The target was the START domain-containing coenzyme Q-binding protein COQ10, from bacteria.

Target sequence: MTVSSTLCAPDAVTLQQEKSLLQGDVLISMSPTNKGAAVTATMYVPMMRSQTWQQLTDYSKWVHYFPDIVQSQVLEAKHQTKTHLATRRLYQVARKAFMMFSAQVEIYLQVIETLHQNIQFRFERGTFSDFAADLTLEDYGAGTLITYSVKATPLIPVPSFLIEQAIRYDLPGNMKTMRSVMCAA

Starting minibinder: MKKKYSKKEKAEITEEATKFLLAVQDIITEGERIARADGIGAEAFLQILADIRRDASTHVFYFLAELGKQ

Modelled complex:
Amino acid sequence: MTVSSTLCAPDAVTLQQEKSLLQGDVLISMSPTNKGAAVTATMYVPMMRSQTWQQLTDYSKWVHYFPDIVQSQVLEAKHQTKTHLATRRLYQVARKAFMMFSAQVEIYLQVIETLHQNIQFRFERGTFSDFAADLTLEDYGAGTLITYSVKATPLIPVPSFLIEQAIRYDLPGNMKTMRSVMCAA
Amino acid sequence: MKKKYSKKEKAEITEEATKFLLAVQDIITEGERIARADGIGAEAFLQILADIRRDASTHVFYFLAELGKQ
């Protein structure tokens, strides 16, 4: 163990957090704006940002990143002019079965890509009142720092505690699975 | 077979789900205290408790999502 200088990329990362990230751990933080359901995961992958981008924008592979996702398909892709922006319409289904019941959610998303930098997922319709997610990629050393923020509003009024716990405790495993799948490609 | 719940019943079920997860958190907290006092098996027991917390939270969330589809 050693005391090291401040990190040279995003300021929010302590020395301890950097060691955890470089080992492949996922850091979870909560939104300070009391949105309740907003959960942010940060993860390092030892891949160049462009390679990481190619893996993340192959949306059919998301069934391998998130075990509960059973279907993930691009329904439309808008022909963008030669800018760094692209738009997709994405359909996903997630399913959970336990004992005597099963549950399924589905979602249609508008996806706005800023090449190699950011993916915005915005709610169109589905088993939610609202949904938003943001995936951000930044160079970090020889690899990429991924920040994934998720906020969901269910169809029925649910205390933010319930939503927050579901995302907070499920997201790290899903992110680690994503890292493993991307790195094995 | 799919009898619908009223808006009031959905609110009651959601309140029950909140109480259920709070009770689960209390159990997890006590289990973590016990695991850390043991020392030798602590890592395995803490991982088991983390899995329980994740499963309870996600299963309740999916159940309430299904309830909202009615």

All structures and changes in binding described here were predicted by computation, and none was checked by measurement.

## Step 1: Y62→H and E66→G

After Y62→H and E66→G, the binder showed a large predicted loss in affinity relative to the starting design, its parent. On the binder's second helix, Y62 had hydrogen-bonded to target D68 and rested against A94, K96, A103 and V105, while E66 had touched target A103 and bonded to the backbone of Q104. The variant could not be placed reliably on the target, and neither swap could be blamed alone. Both were dropped.

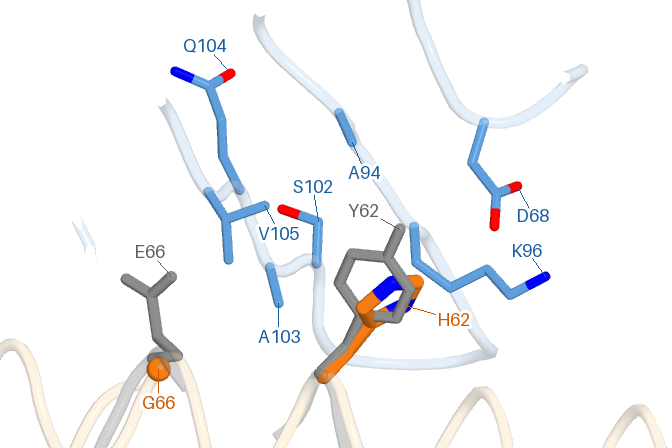
Y62→H and E66→G overlaid on the parent's pose near target D68, K96 and Q104, with old side chains in gray, new ones in orange and target residues in blue. Here and below, any dashes link polar atoms that lie close in one sampled model; some don't hold up in repeat predictions, and the text doesn't count them.

## Step 2: L21→F

L21→F, compared with the parent, was predicted to preserve affinity. The leucine, on the first helix, lay against target L162. Phenylalanine kept that contact and also reached Q165, but the extra reach brought no evident benefit, so leucine stayed.

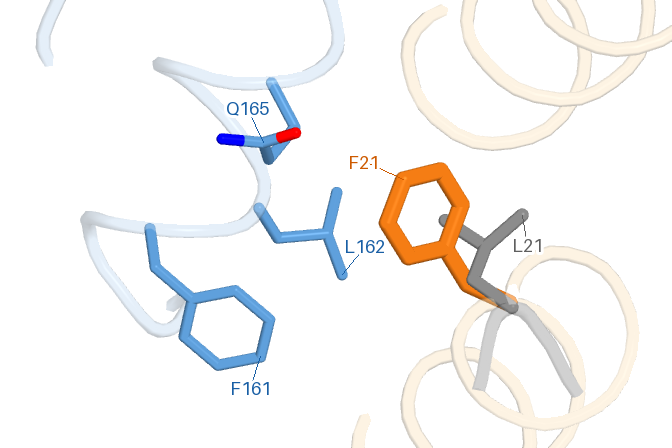
L21→F beside target F161, L162 and Q165.

## Step 3: K69→E

With K69→E, the binder was expected to grip the target better. Near the end of the second helix, lysine had touched target T127 and hydrogen-bonded to the backbone of Q104. Glutamate bonded to T127 instead and also leaned on L155, while binder D55 and T58 formed new polar links to target K96. These gains apparently outweighed having a negative charge close to target E106. The variant became the parent.

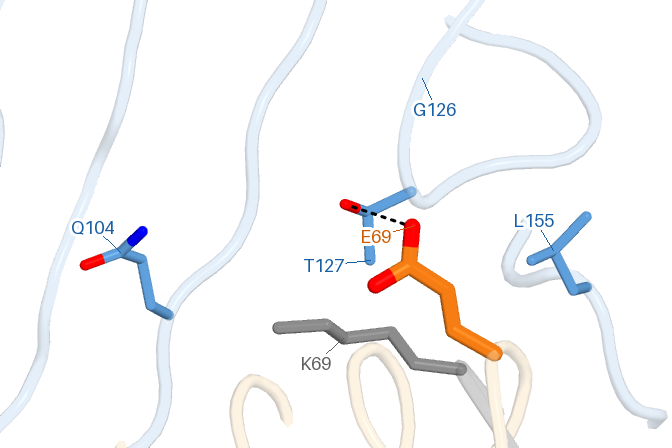
K69→E with target Q104, T127 and L155.

## Step 4: R53→H

After R53→H, computed affinity fell below the parent's. Arginine on the second helix had rested against target Y169. Histidine kept that contact and added hydrogen bonds to Q165 and Y169, but the salt bridge from binder D55 to target K96 disappeared, as did binder R54's packing against target D170. Those losses may have cost more than the new bonds supplied. Arginine was retained.

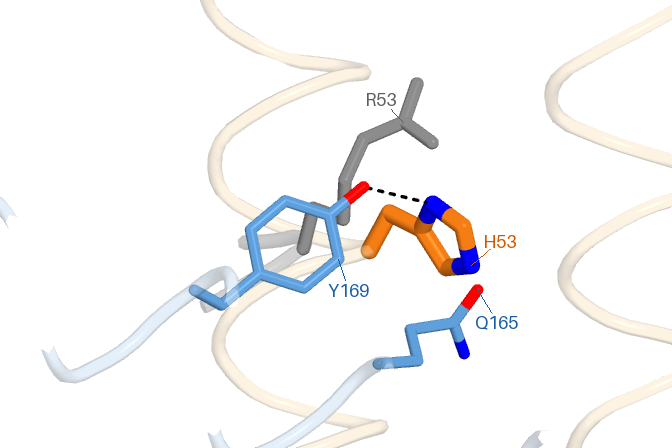
R53→H next to target Q165 and Y169.

## Step 5: L22→V

L22→V was predicted to leave affinity about where the parent had it. Leucine reached from the first helix to target F161, whereas the shorter valine made no lasting contact. That touch therefore seemed to contribute little. The swap was not carried forward.

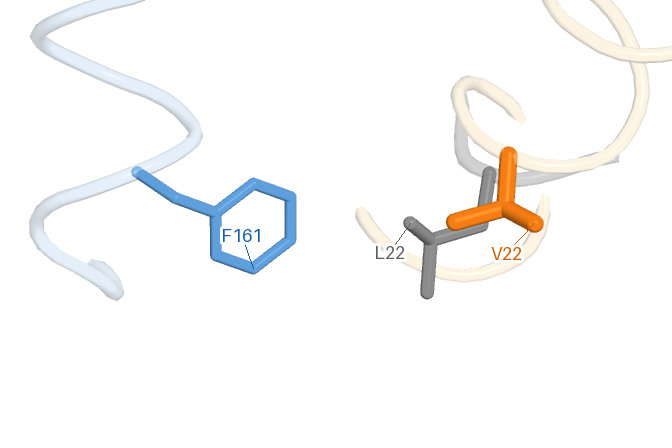
L22→V near target F161.

## Step 6: R54→V and A65→I

With R54→V and A65→I, the binder's modelled grip was far worse. On the second helix, R54 had lain against target Y169, formed a salt bridge with D170 and hydrogen-bonded to N174, while binder A65 sat against target F128. Valine cannot make those polar links, and isoleucine may have crowded F128, but no dependable pose emerged to test either idea. The parent stood.

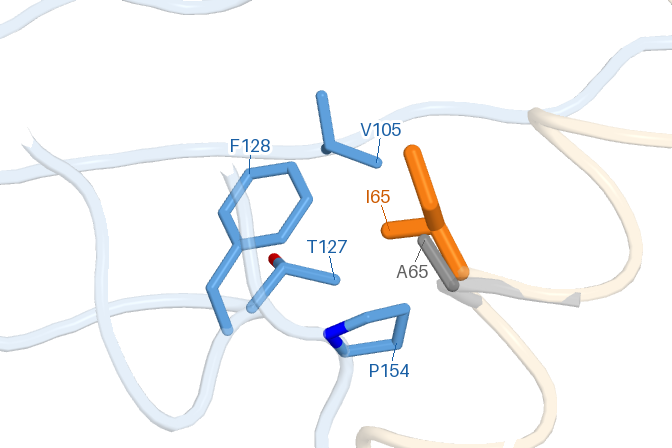
A65→I overlaid on the parent's pose among target V105, T127, F128 and P154.

## Step 7: R54→H

After R54→H alone, the binder showed a steep drop in predicted affinity. Histidine still touched target Y169 and hydrogen-bonded to D170, but the salt bridge and the bond to N174 were gone. Binder D55 and T58 also lost their polar links to target K96. A short, mostly neutral ring was probably a poor substitute for a long, positive side chain beside an aspartate. Arginine stayed.

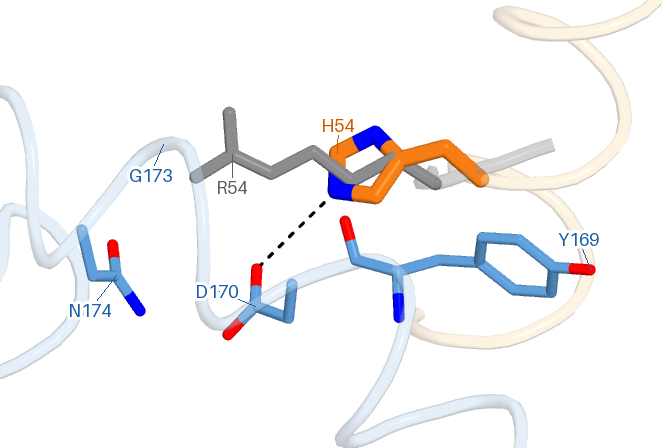
R54→H facing target Y169, D170 and N174.

## Step 8: S57→Y

S57→Y, compared with the parent, was predicted to enhance affinity. The small serine on the second helix had touched only target A166, while tyrosine spread across Q165, A166 and Y169. Covering more of this target helix likely explained the gain, which came despite the loss of polar links to target K96 and of binder Y62's packing against target D68. This design became the parent.

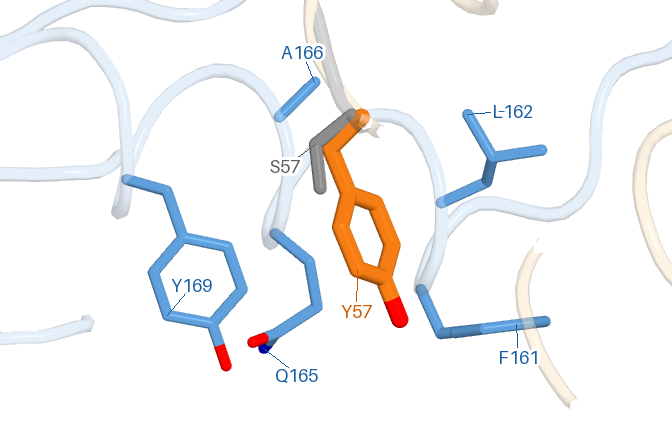
S57→Y alongside target Q165, A166 and Y169.

## Step 9: Q25→M and F61→N

With Q25→M and F61→N, the binder was expected to hold the target far more weakly. Q25, on the first helix, had only grazed target Y169, but F61, on the second, had nestled among target F128, I163 and A166. A polar asparagine in that greasy patch was the likelier cause, although the swaps were not separated and the variant had no trustworthy pose. Neither was kept.

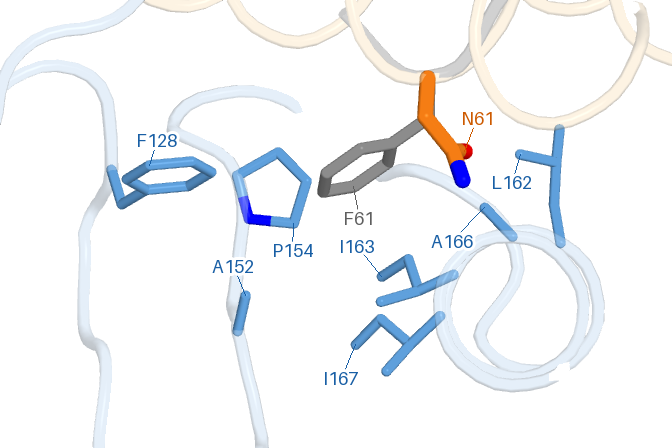
F61→N overlaid on the parent's pose near target F128, I163 and A166.

## Step 10: L21→S and F61→L

After L21→S and F61→L, predicted affinity was lower than the parent's. Serine only brushed target L162, where leucine had sat firmly, and the binder's first helix also lost contacts with target V158 and F161. The new L61 still met target I163 and A166 but let go of F128. Both swaps removed hydrophobic surface, so either could have contributed, and the pair was discarded.

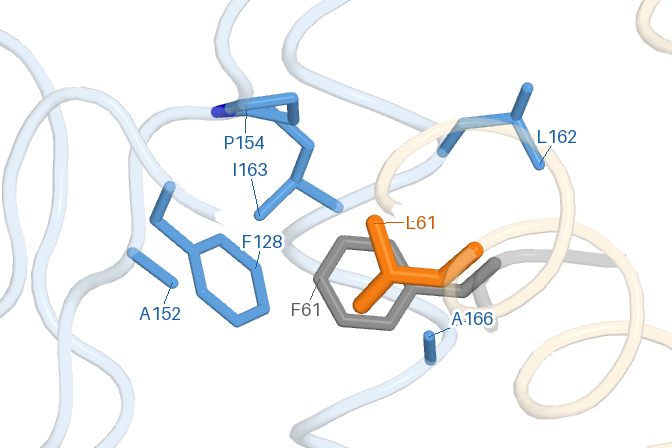
F61→L among target F128, L162, I163 and A166.

## Step 11: F61→L

F61→L on its own was predicted to reduce affinity. Leucine again kept target I163 and A166 while losing F128. This swap was thus enough to cause a loss without L21→S, suggesting that the site favored phenylalanine's size or aromatic ring as well as its hydrophobicity. F61 remained.

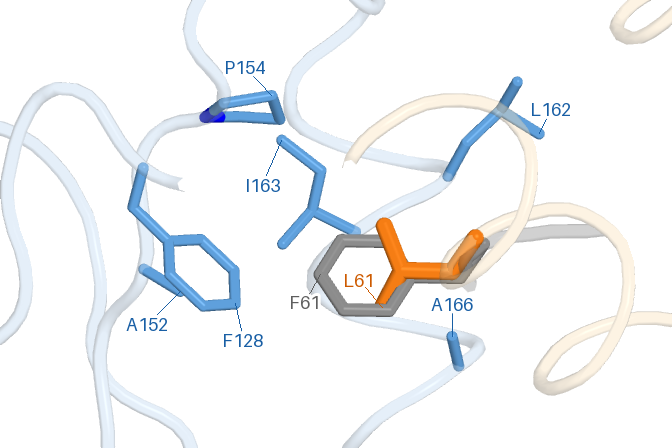
F61→L with target F128, P154, I163 and A166.

## Step 12: T18→F

With T18→F, the binder's computed hold on the target was much weaker. Threonine on the first helix had sat against target F161. A bulky ring may not have fitted there, but the variant's position was too uncertain to show a clash. The parent kept its threonine.

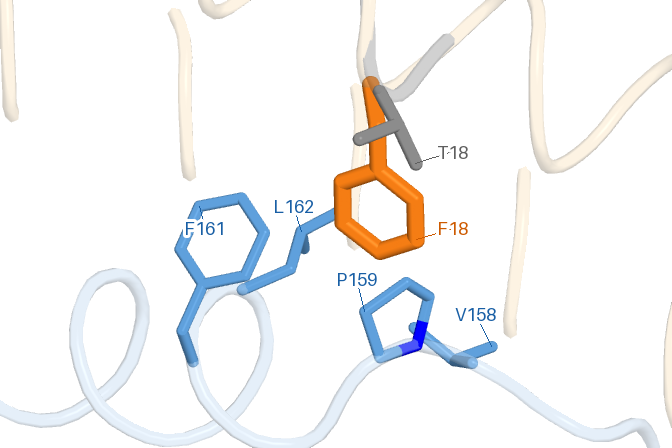
T18→F overlaid on the parent's pose by target V158, P159, F161 and L162.

## Step 13: F61→L and E66→S

After F61→L and E66→S, the binder showed a predicted loss in affinity. L61 once more missed target F128, and binder A65 lost touch with it too. Serine only skimmed the target strand where glutamate had met A103 and bonded to the backbone of Q104. Since F61→L had already fared worse alone, any added cost of E66→S was unclear. Neither swap went forward.

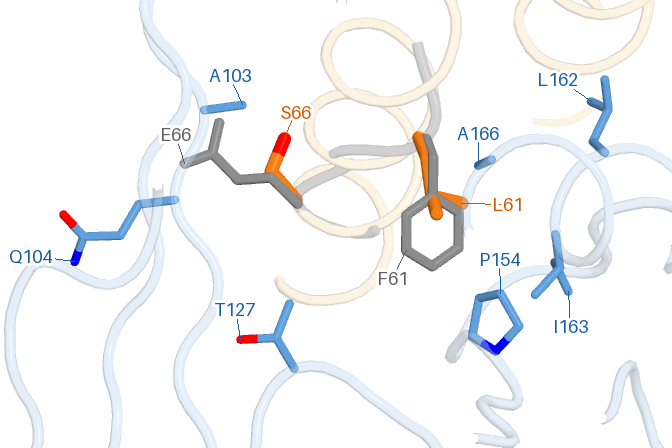
F61→L and E66→S near target A103, Q104, I163 and A166.

## Step 14: L22→Y

L22→Y, set against the parent, was predicted to weaken binding. Tyrosine lay on target F161 just as leucine had, while binder T18 shifted from target F161 to L162. The contacts did not clearly explain the loss, especially as valine had given up F161 without evident cost. Leucine stayed.

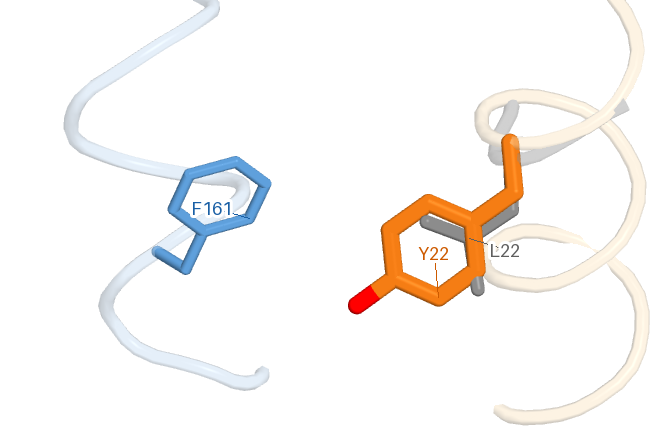
L22→Y beside target F161.

## Step 15: T58→G

With T58→G, the binder was expected to grip about as well as the parent. Threonine on the second helix had touched target D170, whereas glycine made only glancing contact with K96. Meanwhile, binder Y62 regained target A103 and V105. Either the threonine mattered little or that shift made up for it. The parent was unchanged.

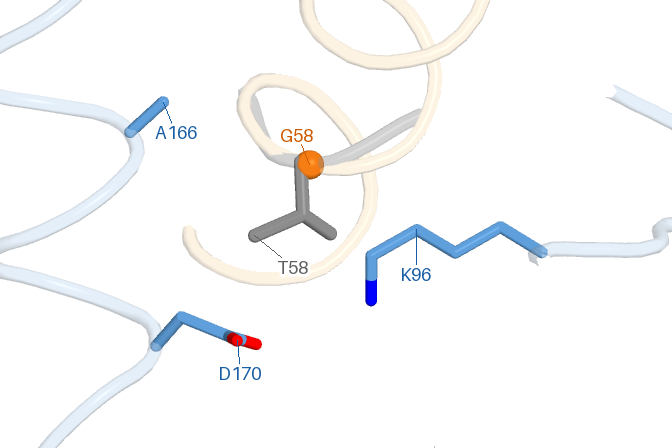
T58→G with target K96, A166 and D170.

## Step 16: R54→Y and Y62→R

After R54→Y and Y62→R, modelled affinity fell far below the parent's. R54 had been resting against target Y169 and D170, and Y62 against target A94, R95 and K96. The swaps removed a positive charge beside an acidic residue and added one beside basic residues. Either could have hurt, but no reliable pose was found to tell them apart. Both were dropped.

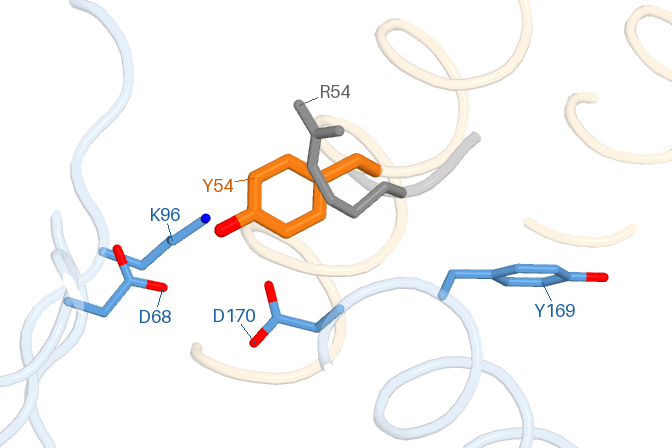
R54→Y overlaid on the parent's pose near target K96, Y169 and D170.

## Step 17: H59→F and Y62→L

H59→F and Y62→L together were predicted to enhance affinity over the parent. On the second helix, histidine had touched target K96 and F98, and phenylalanine extended that footprint to F101, S102 and A103. Leucine at binder position 62 kept target A94 and traded R95 and K96 for V105. Binder F20 also gained a contact with target F98.

A better hydrophobic match to these target strands was a plausible reason, although neither swap was tested alone. The pair was carried into the new parent.

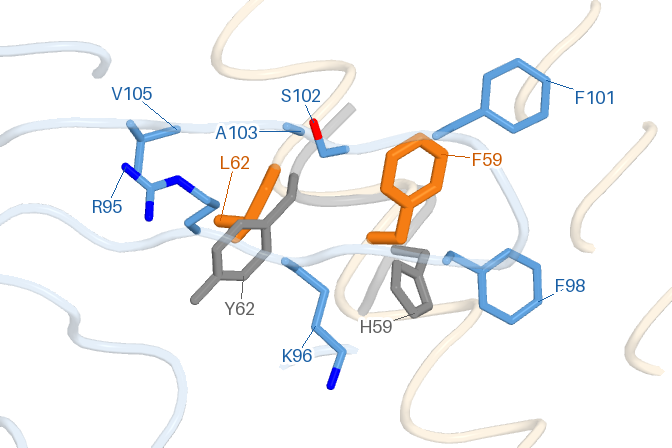
H59→F and Y62→L against target K96, F98, F101, A103 and V105.

## Step 18: I40→V

With I40→V, the binder's predicted grip was about the same. This position lay in a binder loop, where neither side chain made a persistent contact with the target, so trimming it presumably had little to disturb. Isoleucine was retained.

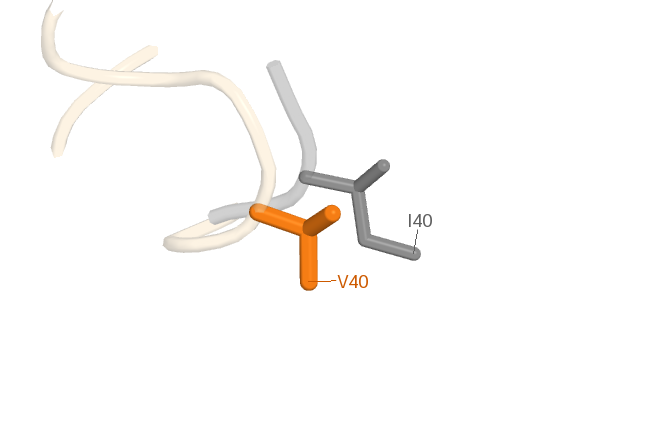
I40→V, with no target residue close enough to be drawn.

## The final design

The best design came from step 17 and carried K69→E, S57→Y, H59→F and Y62→L. It was predicted to bind far better than the starting design, and its interface was modelled with confidence.

Final sequence: MKKKYSKKEKAEITEEATKFLLAVQDIITEGERIARADGIGAEAFLQILADIRRDAYTFVFLFLAELGEQ

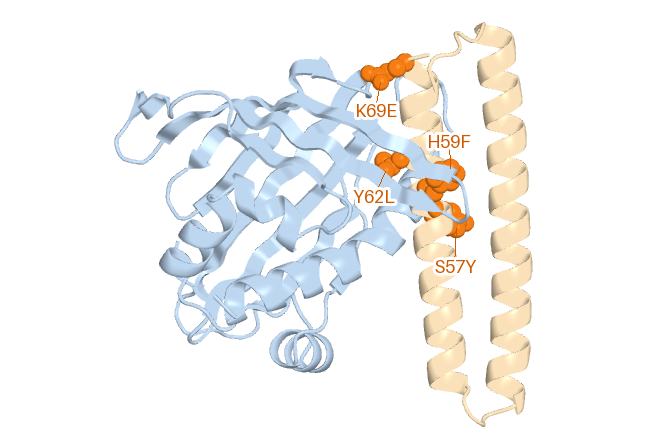
The whole final complex, with the target in pale blue, the binder in pale orange and the side chains changed from the start as orange spheres.

## What this target wants from a binder

The predictions favored an interface carried mainly by the binder's second helix, with aromatic and hydrophobic side chains at its center. Tyrosine suited position 57, across target Q165, A166 and Y169. Phenylalanine suited position 61, where it reached target F128 and leucine did not. As a pair, binder F59 and L62 suited the target strands around F98, F101 and V105.

Around that center, the predictions preferred arginine to histidine at binder position 53 and especially at 54, near target Y169 and D170, and glutamate to lysine at position 69, beside target T127. Binder positions 21, 22, 40 and 58 tolerated phenylalanine, valine, valine and glycine respectively, without gaining from them.

The single swaps to avoid, by these predictions, were those that shortened either arginine, shrank F61, or put a large ring at binder position 18 or 22. Asparagine at 61 and histidine or arginine at 62 also deserve caution, though each was seen only alongside another swap.